The target was a tail fiber assembly protein from a Caulobacteraceae bacterium.

Target sequence: MNKIIAYLNNENKVAWLVPMLEWTGTLEDIIQKDLGDKSYVVYNAEDFPSDFTFYNAWSLSNTGIVTDIPAAKAIWKDKWREARKSLLESLDIEFMKAVESGDTEKQSEIASKKQALRDVTKIEIAGNTPEEIKSIWPDILK

Starting nanobody, numbered sequentially along its chain: QVQLQESGGGLVQAGGSLRLSCAASGSLSDFQHVGWYRQAPGKQREFVAISDDPPPKYAGSVKGRFTISRDNAKNTVYLQMNSLEPEDTAVYYCNVFGSNVFYWGQGTQVTVSA

Backbone model:
Amino acid sequence: MNKIIAYLNNENKVAWLVPMLEWTGTLEDIIQKDLGDKSYVVYNAEDFPSDFTFYNAWSLSNTGIVTDIPAAKAIWKDKWREARKSLLESLDIEFMKAVESGDTEKQSEIASKKQALRDVTKIEIAGNTPEEIKSIWPDILK
Amino acid sequence: QVQLQESGGGLVQAGGSLRLSCAASGSLSDFQHVGWYRQAPGKQREFVAISDDPPPKYAGSVKGRFTISRDNAKNTVYLQMNSLEPEDTAVYYCNVFGSNVFYWGQGTQVTVSA
């Protein structure tokens, strides 16, 4: 069968089963045996989500997987924090070079850049859909 | 078409570690999702880990214990399994998923004894 069974696990997180192609039983047999009384939704495989960026923000409605938008925004800001980390590390190296050369103008310039990077997560993510949220990438992180 | 071959399974005591490997005959970079599933006795294949955009995604039951990685130059994906529990006993399948089609290896057995 070409189905995917999405369900809420014991931690109320979305998980899913992909039945064996050679499985000879019914969908009802799988649900009863593997899921018991857990909430579930059945997908045709072609309709199952293909973008897992916000997997940790997924929840399950009576019609399928939905993305918790506040949680997705938190996940997206974590990606900003990861991108920021290497930039700040690089600027720390450049700051020390400026200190060694006595270049106080360069020291001040780098300090301003580092402060702007620290402040990046204060930017509000205005989007209301997963695709809108993904489109918001601050220029300073590019 | 891609062909997948898992290796590295075996018998291990609880608390032990194993590293699974999956060699691909085609380019792994052509697929949206590369990952691992497992089938416990009498159950269906269940999601374990996906190595797509960083960070990797893990099922809640394995998060913090399992680490997926991949080497696109070698067309290989790995699953490092630490702190194994008897409940981790299953056949582990390497998987690629693209254009809503699943491609599977033949599986490698992992058995965790108490």

All structures and binding effects described here were computed, and none was tested experimentally.

## Variant 1: position 33

Applied to the starting binder, His33 to Arg was predicted to be strongly detrimental to binding. In CDR1, histidine had hydrogen-bonded to the backbone of target Ser50 and rested against target Phe52. With arginine, no reliable complex emerged, perhaps because a long, charged chain fitted poorly beside that ring. The starting binder remained the working design.

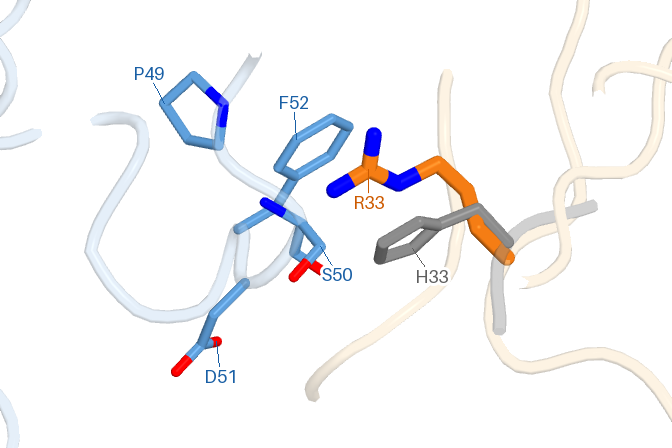
His33 to Arg overlaid on the earlier pose near target Ser50 and Phe52, with the old side chain gray, the new one orange and target residues blue. These views use one predicted model apiece and draw its polar contacts as dashes; only those that persist from model to model count as bonds in the text.

## Variant 2: positions 57 and 97

Lys57 to Tyr with Phe97 to Tyr raised predicted binding, and the pair entered the working design. In CDR2, Tyr57 kept lysine's contact with target Tyr55 but lost Thr53. In CDR3, phenylalanine had only grazed target Pro49, whereas Tyr97 lay against target Phe48, Ser50 and Phe52 and hydrogen-bonded to the Phe48 backbone. The added hydroxyl plausibly anchored the ring, though neither substitution was tested alone here.

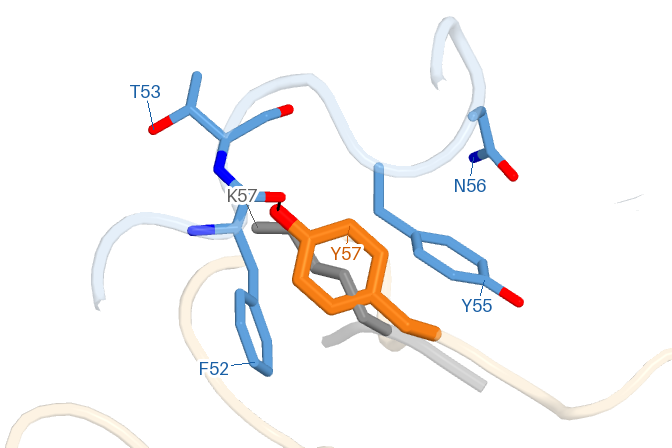
Lys57 to Tyr beside target Thr53 and Tyr55.

## Variant 3: positions 55 and 57

Expected affinity after Pro55 to Val and Tyr57 to Ser fell sharply, and no dependable binding arrangement was found. Binder Pro55 had made no lasting target contact, while Tyr57 had leaned on target Tyr55. Losing proline's rigidity, the aromatic ring, or both could have unsettled CDR2.

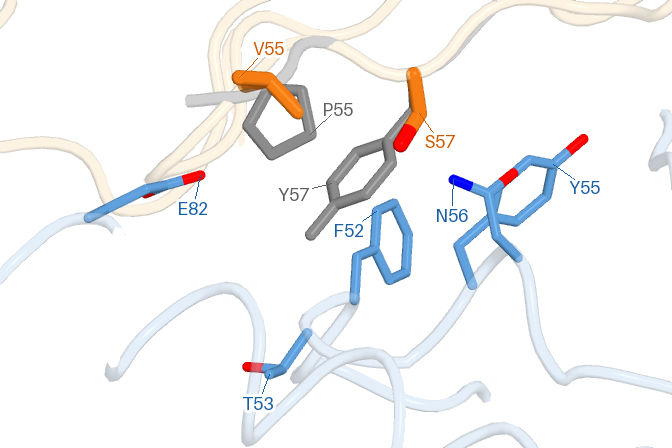
Pro55 to Val and Tyr57 to Ser overlaid on the earlier pose near target Tyr55 and Asn56.

## Variant 4: positions 33 and 52

His33 to Thr with Asp52 to Phe was predicted to benefit binding, and both were carried forward. Threonine kept the contact with target Phe52 but gave up histidine's interactions with target Ser50. In CDR2, aspartate had scarcely reached target Phe52, while the new phenylalanine nestled against target Phe52, Thr53 and Tyr55. A ring probably suited this aromatic patch better than a carboxylate, but the gain belonged to the pair.

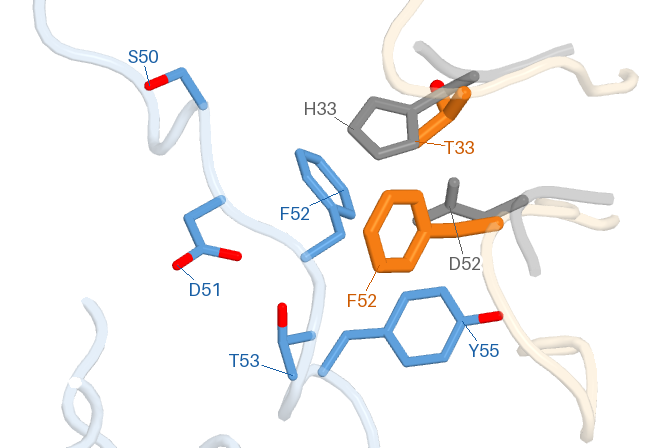
His33 to Thr and Asp52 to Phe near target Phe52, Thr53 and Tyr55.

## Variant 5: position 102

Phe102 to Asp left modeled binding about level with the working design, and was not retained. The CDR3 phenylalanine had covered target Ile4, Val18 and Phe48, whereas aspartate found no stable partner. Binder Tyr97 also lost its hold on target Phe48. The contacts did not explain why these losses were tolerated.

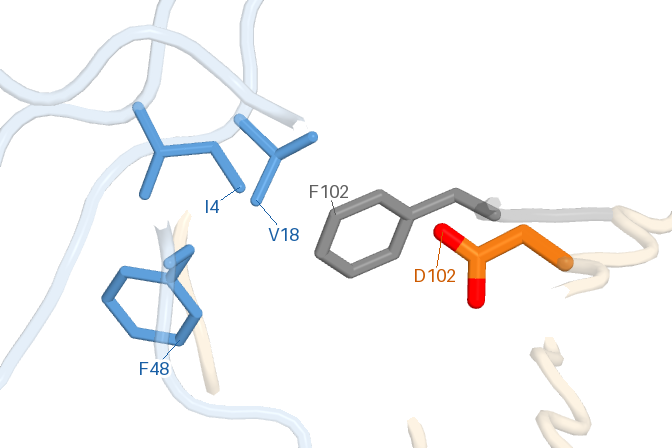
Phe102 to Asp near target Ile4, Val18 and Phe48.

## Variant 6: position 33

Predicted affinity after Thr33 to Phe was greatly reduced. Threonine had sat against target Phe52, but the phenylalanine variant yielded no trustworthy pose. Together with the arginine result, this suggested limited room at binder position 33.

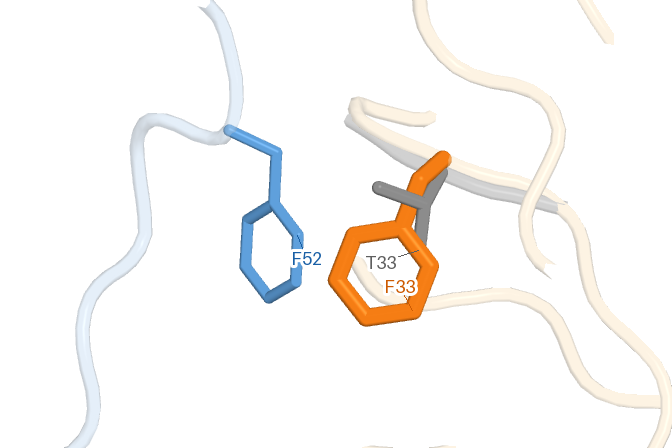
Thr33 to Phe beside target Phe52.

## Variant 7: position 97

Applied to the working design, Tyr97 to Arg was predicted to weaken binding. Arginine preserved hydrogen bonding to the backbone of target Phe48 and Pro49 and touched Ser50, but lost tyrosine's packing against target Phe48 and Phe52. Hydrogen bonds alone apparently could not replace a ring among these aromatic neighbors.

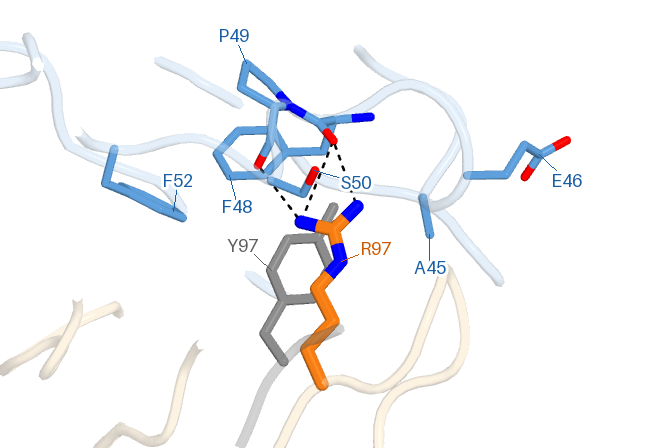
Tyr97 to Arg near target Phe48, Pro49, Ser50 and Phe52.

## Variant 8: position 50

Ile50 to Glu sent computed binding far below the working design, with no credible complex to inspect. This CDR2 isoleucine had pressed against target Trp16 and Tyr55, and its backbone had hydrogen-bonded to Tyr55. Burying a negative charge between those rings was probably costly.

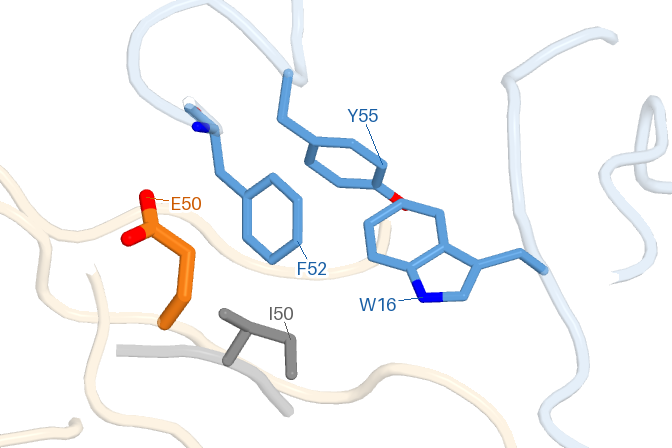
Ile50 to Glu near target Trp16, Phe52 and Tyr55.

## Variant 9: positions 56 and 57

Expected affinity after Pro56 to Thr and Tyr57 to Trp dropped steeply, and the pose became uncertain. Binder Pro56 had only brushed the target. Tyr57, however, by now contacted target Trp16, Tyr55 and Asn56 and hydrogen-bonded to the Val14 backbone. Tryptophan's bulk and missing hydroxyl, or a more flexible loop, could have been responsible.

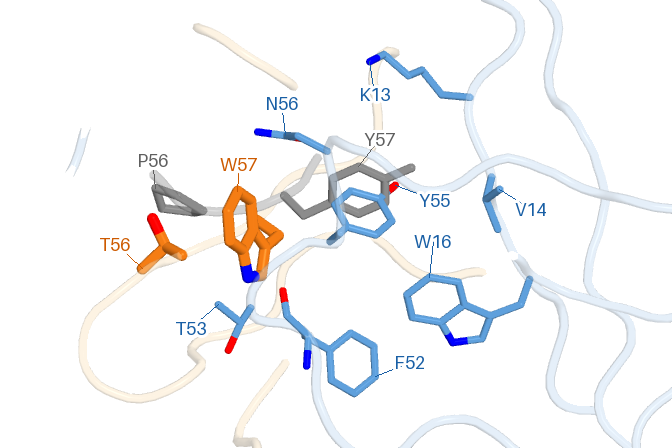
Pro56 to Thr and Tyr57 to Trp near target Val14, Trp16, Tyr55 and Asn56.

## Variant 10: position 33

Thr33 to Ile was predicted to strengthen binding and joined the working design. Both side chains contacted target Phe52, so the contacts explained little directly, although binder Ile50 now reached that ring too. Isoleucine likely offered it a more hydrophobic surface while keeping threonine's compact, branched shape.

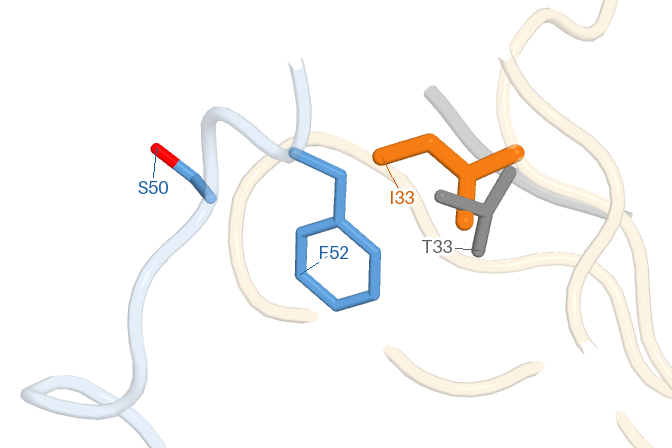
Thr33 to Ile near target Ser50 and Phe52.

## Variant 11: position 56

Pro56 to Val brought modeled binding down heavily. Proline had barely met target Tyr55 and Asn56, and valine made no persistent contact, so direct interactions did not account for the loss. Contacts shifted as far away as binder Gln44, which left target Leu17 and Asp34. Proline may have mattered by shaping CDR2.

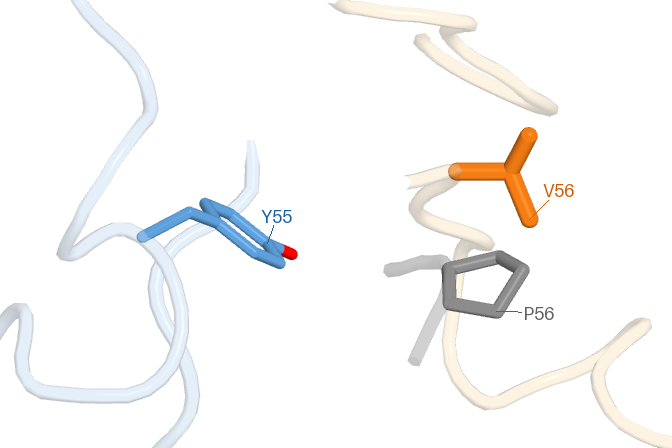
Pro56 to Val beside target Tyr55.

## Variant 12: position 57

Predicted affinity after Tyr57 to Lys was much lower. Restoring the original lysine kept only the contact with target Tyr55, giving up Val14, Trp16, Asn56 and the hydrogen bond to the Val14 backbone. This lone substitution showed the tyrosine's value in the working design, probably as a ring and hydroxyl bridging the target's strand and loop.

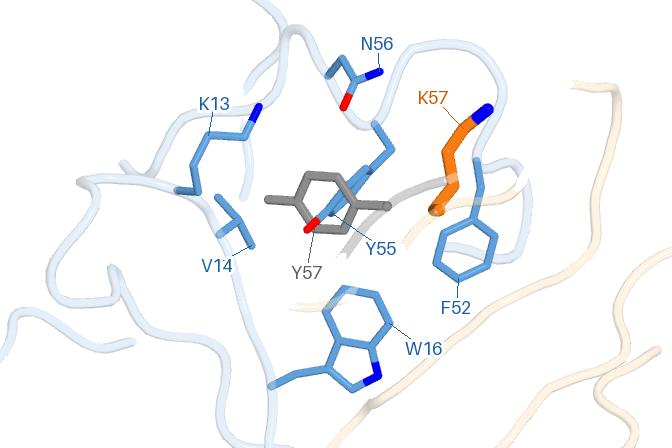
Tyr57 to Lys near target Val14, Trp16, Tyr55 and Asn56.

## Variant 13: positions 55 and 57

Pro55 to Ala with Tyr57 to Trp was predicted to be highly detrimental. The backbone of binder Pro55 had been hydrogen-bonding to target Tyr55 and Asn56, whereas alanine merely skimmed Tyr55. Tryptophan retained target Tyr55 and Asn56 but lost Val14 and Trp16. Binder Phe47 also lost its backbone pairing with target Trp16, suggesting a wider disturbance that could not be assigned to either substitution.

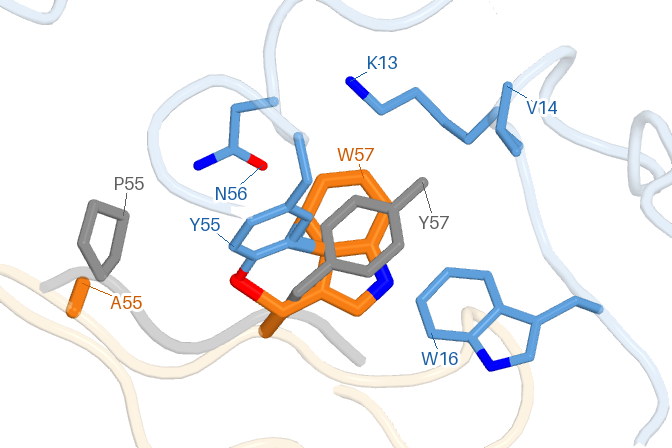
Pro55 to Ala and Tyr57 to Trp near target Val14, Trp16, Tyr55 and Asn56.

## Variant 14: positions 50 and 97

Ile50 to Leu with Tyr97 to Leu cut computed binding substantially. Leu50 still met target Trp16 and Phe52 but lost Tyr55. Leu97 hardly reached target Phe52, abandoning tyrosine's packing and backbone hydrogen bonds along the loop from target Phe48. Hydrophobicity alone seemed insufficient, though the two effects were not separated.

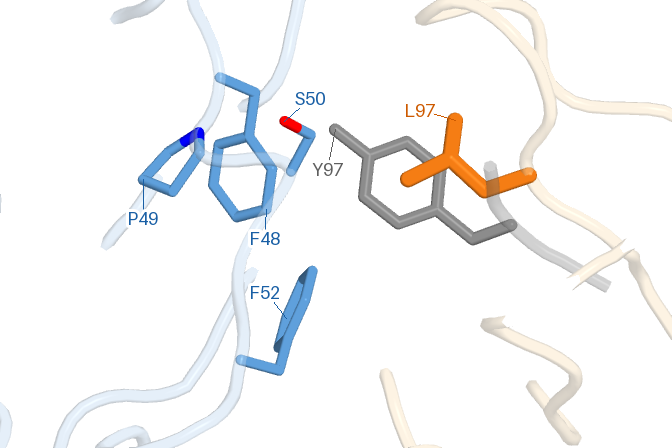
Tyr97 to Leu near target Phe48, Pro49, Ser50 and Phe52.

## Variant 15: positions 53 and 102

Expected affinity after Asp53 to Gly and Phe102 to Gln was severely reduced. Glycine removed a CDR2 salt bridge to target Lys79 and lost the backbone hydrogen bond to target Tyr55. Glutamine let go of target Ile4, Val18 and Phe48. Since aspartate at binder position 102 had been tolerated earlier, the glycine was the likelier cause, though it was not tested alone.

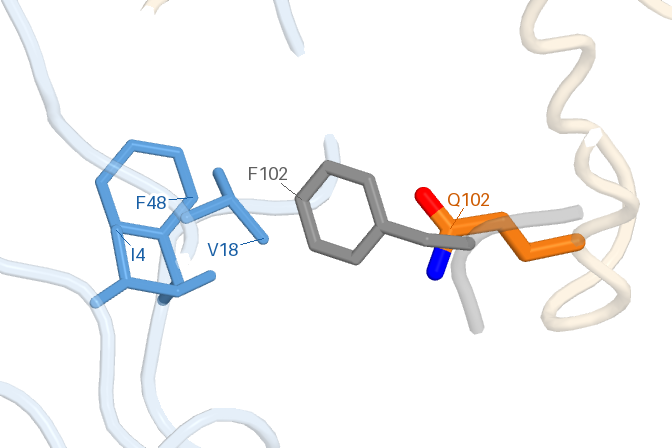
Phe102 to Gln near target Ile4, Val18 and Phe48.

## Variant 16: positions 51 and 102

Ser51 to Asp with Phe102 to Ile was predicted to impair binding greatly. In CDR2, serine had lightly touched target Tyr55, while aspartate held no steady contact and neighboring binder Ile50 lost its grip on that tyrosine. Ile102 only grazed target Ile4. The new charge may have disturbed CDR2, but the pairing left this unresolved.

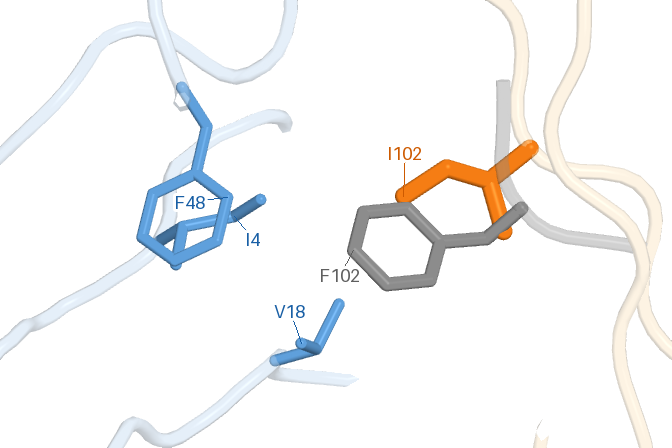
Phe102 to Ile near target Ile4, Val18 and Phe48.

## The resulting design and the target's preferences

Variant 10 was the best overall, with a confidently modeled interface and far better predicted binding than the start. It carried His33 to Ile, Asp52 to Phe, Lys57 to Tyr and Phe97 to Tyr.

Final sequence: QVQLQESGGGLVQAGGSLRLSCAASGSLSDFQIVGWYRQAPGKQREFVAISFDPPPYYAGSVKGRFTISRDNAKNTVYLQMNSLEPEDTAVYYCNVYGSNVFYWGQGTQVTVSA

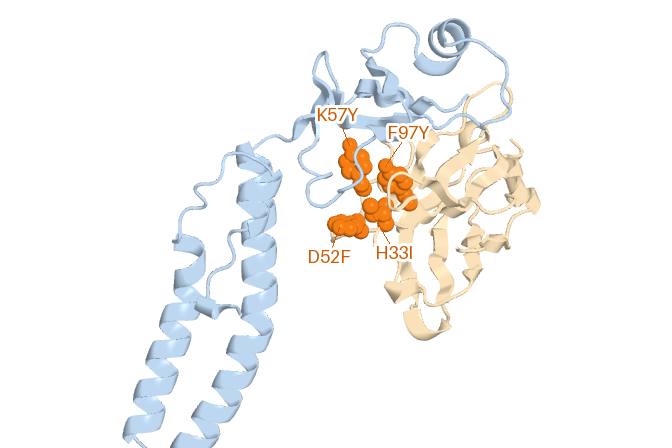
The final complex, with the target pale blue, the binder pale orange and side chains that differ from the start as orange spheres.

The predictions favored a binder that enclosed the target's aromatic patch of Trp16, Phe48, Phe52 and Tyr55. On the binder, that meant compact, hydrophobic isoleucines at 33 and 50, and tyrosines at 57 and 97, whose rings packed while they hydrogen-bonded to target backbone. Binder Phe52 fitted the same patch, and Asp53 paired with target Lys79, although neither was tested alone.

The binder's framework supplied much of the remaining interface and was never varied. Its Arg45 and Phe47 paired backbone to backbone with target Val18 and Trp16, while its Tyr37 and Gln44 added hydrogen bonds and packing. Binder position 102 looked more permissive than its hydrophobic contacts implied.

The predictions argued against arginine or phenylalanine at binder position 33, a negative charge at 50, and long cationic chains in place of either tyrosine. They also favored leaving binder Ser51, Pro55 and Pro56 in place: every variant that altered one fared much worse, though only Pro56 was changed on its own.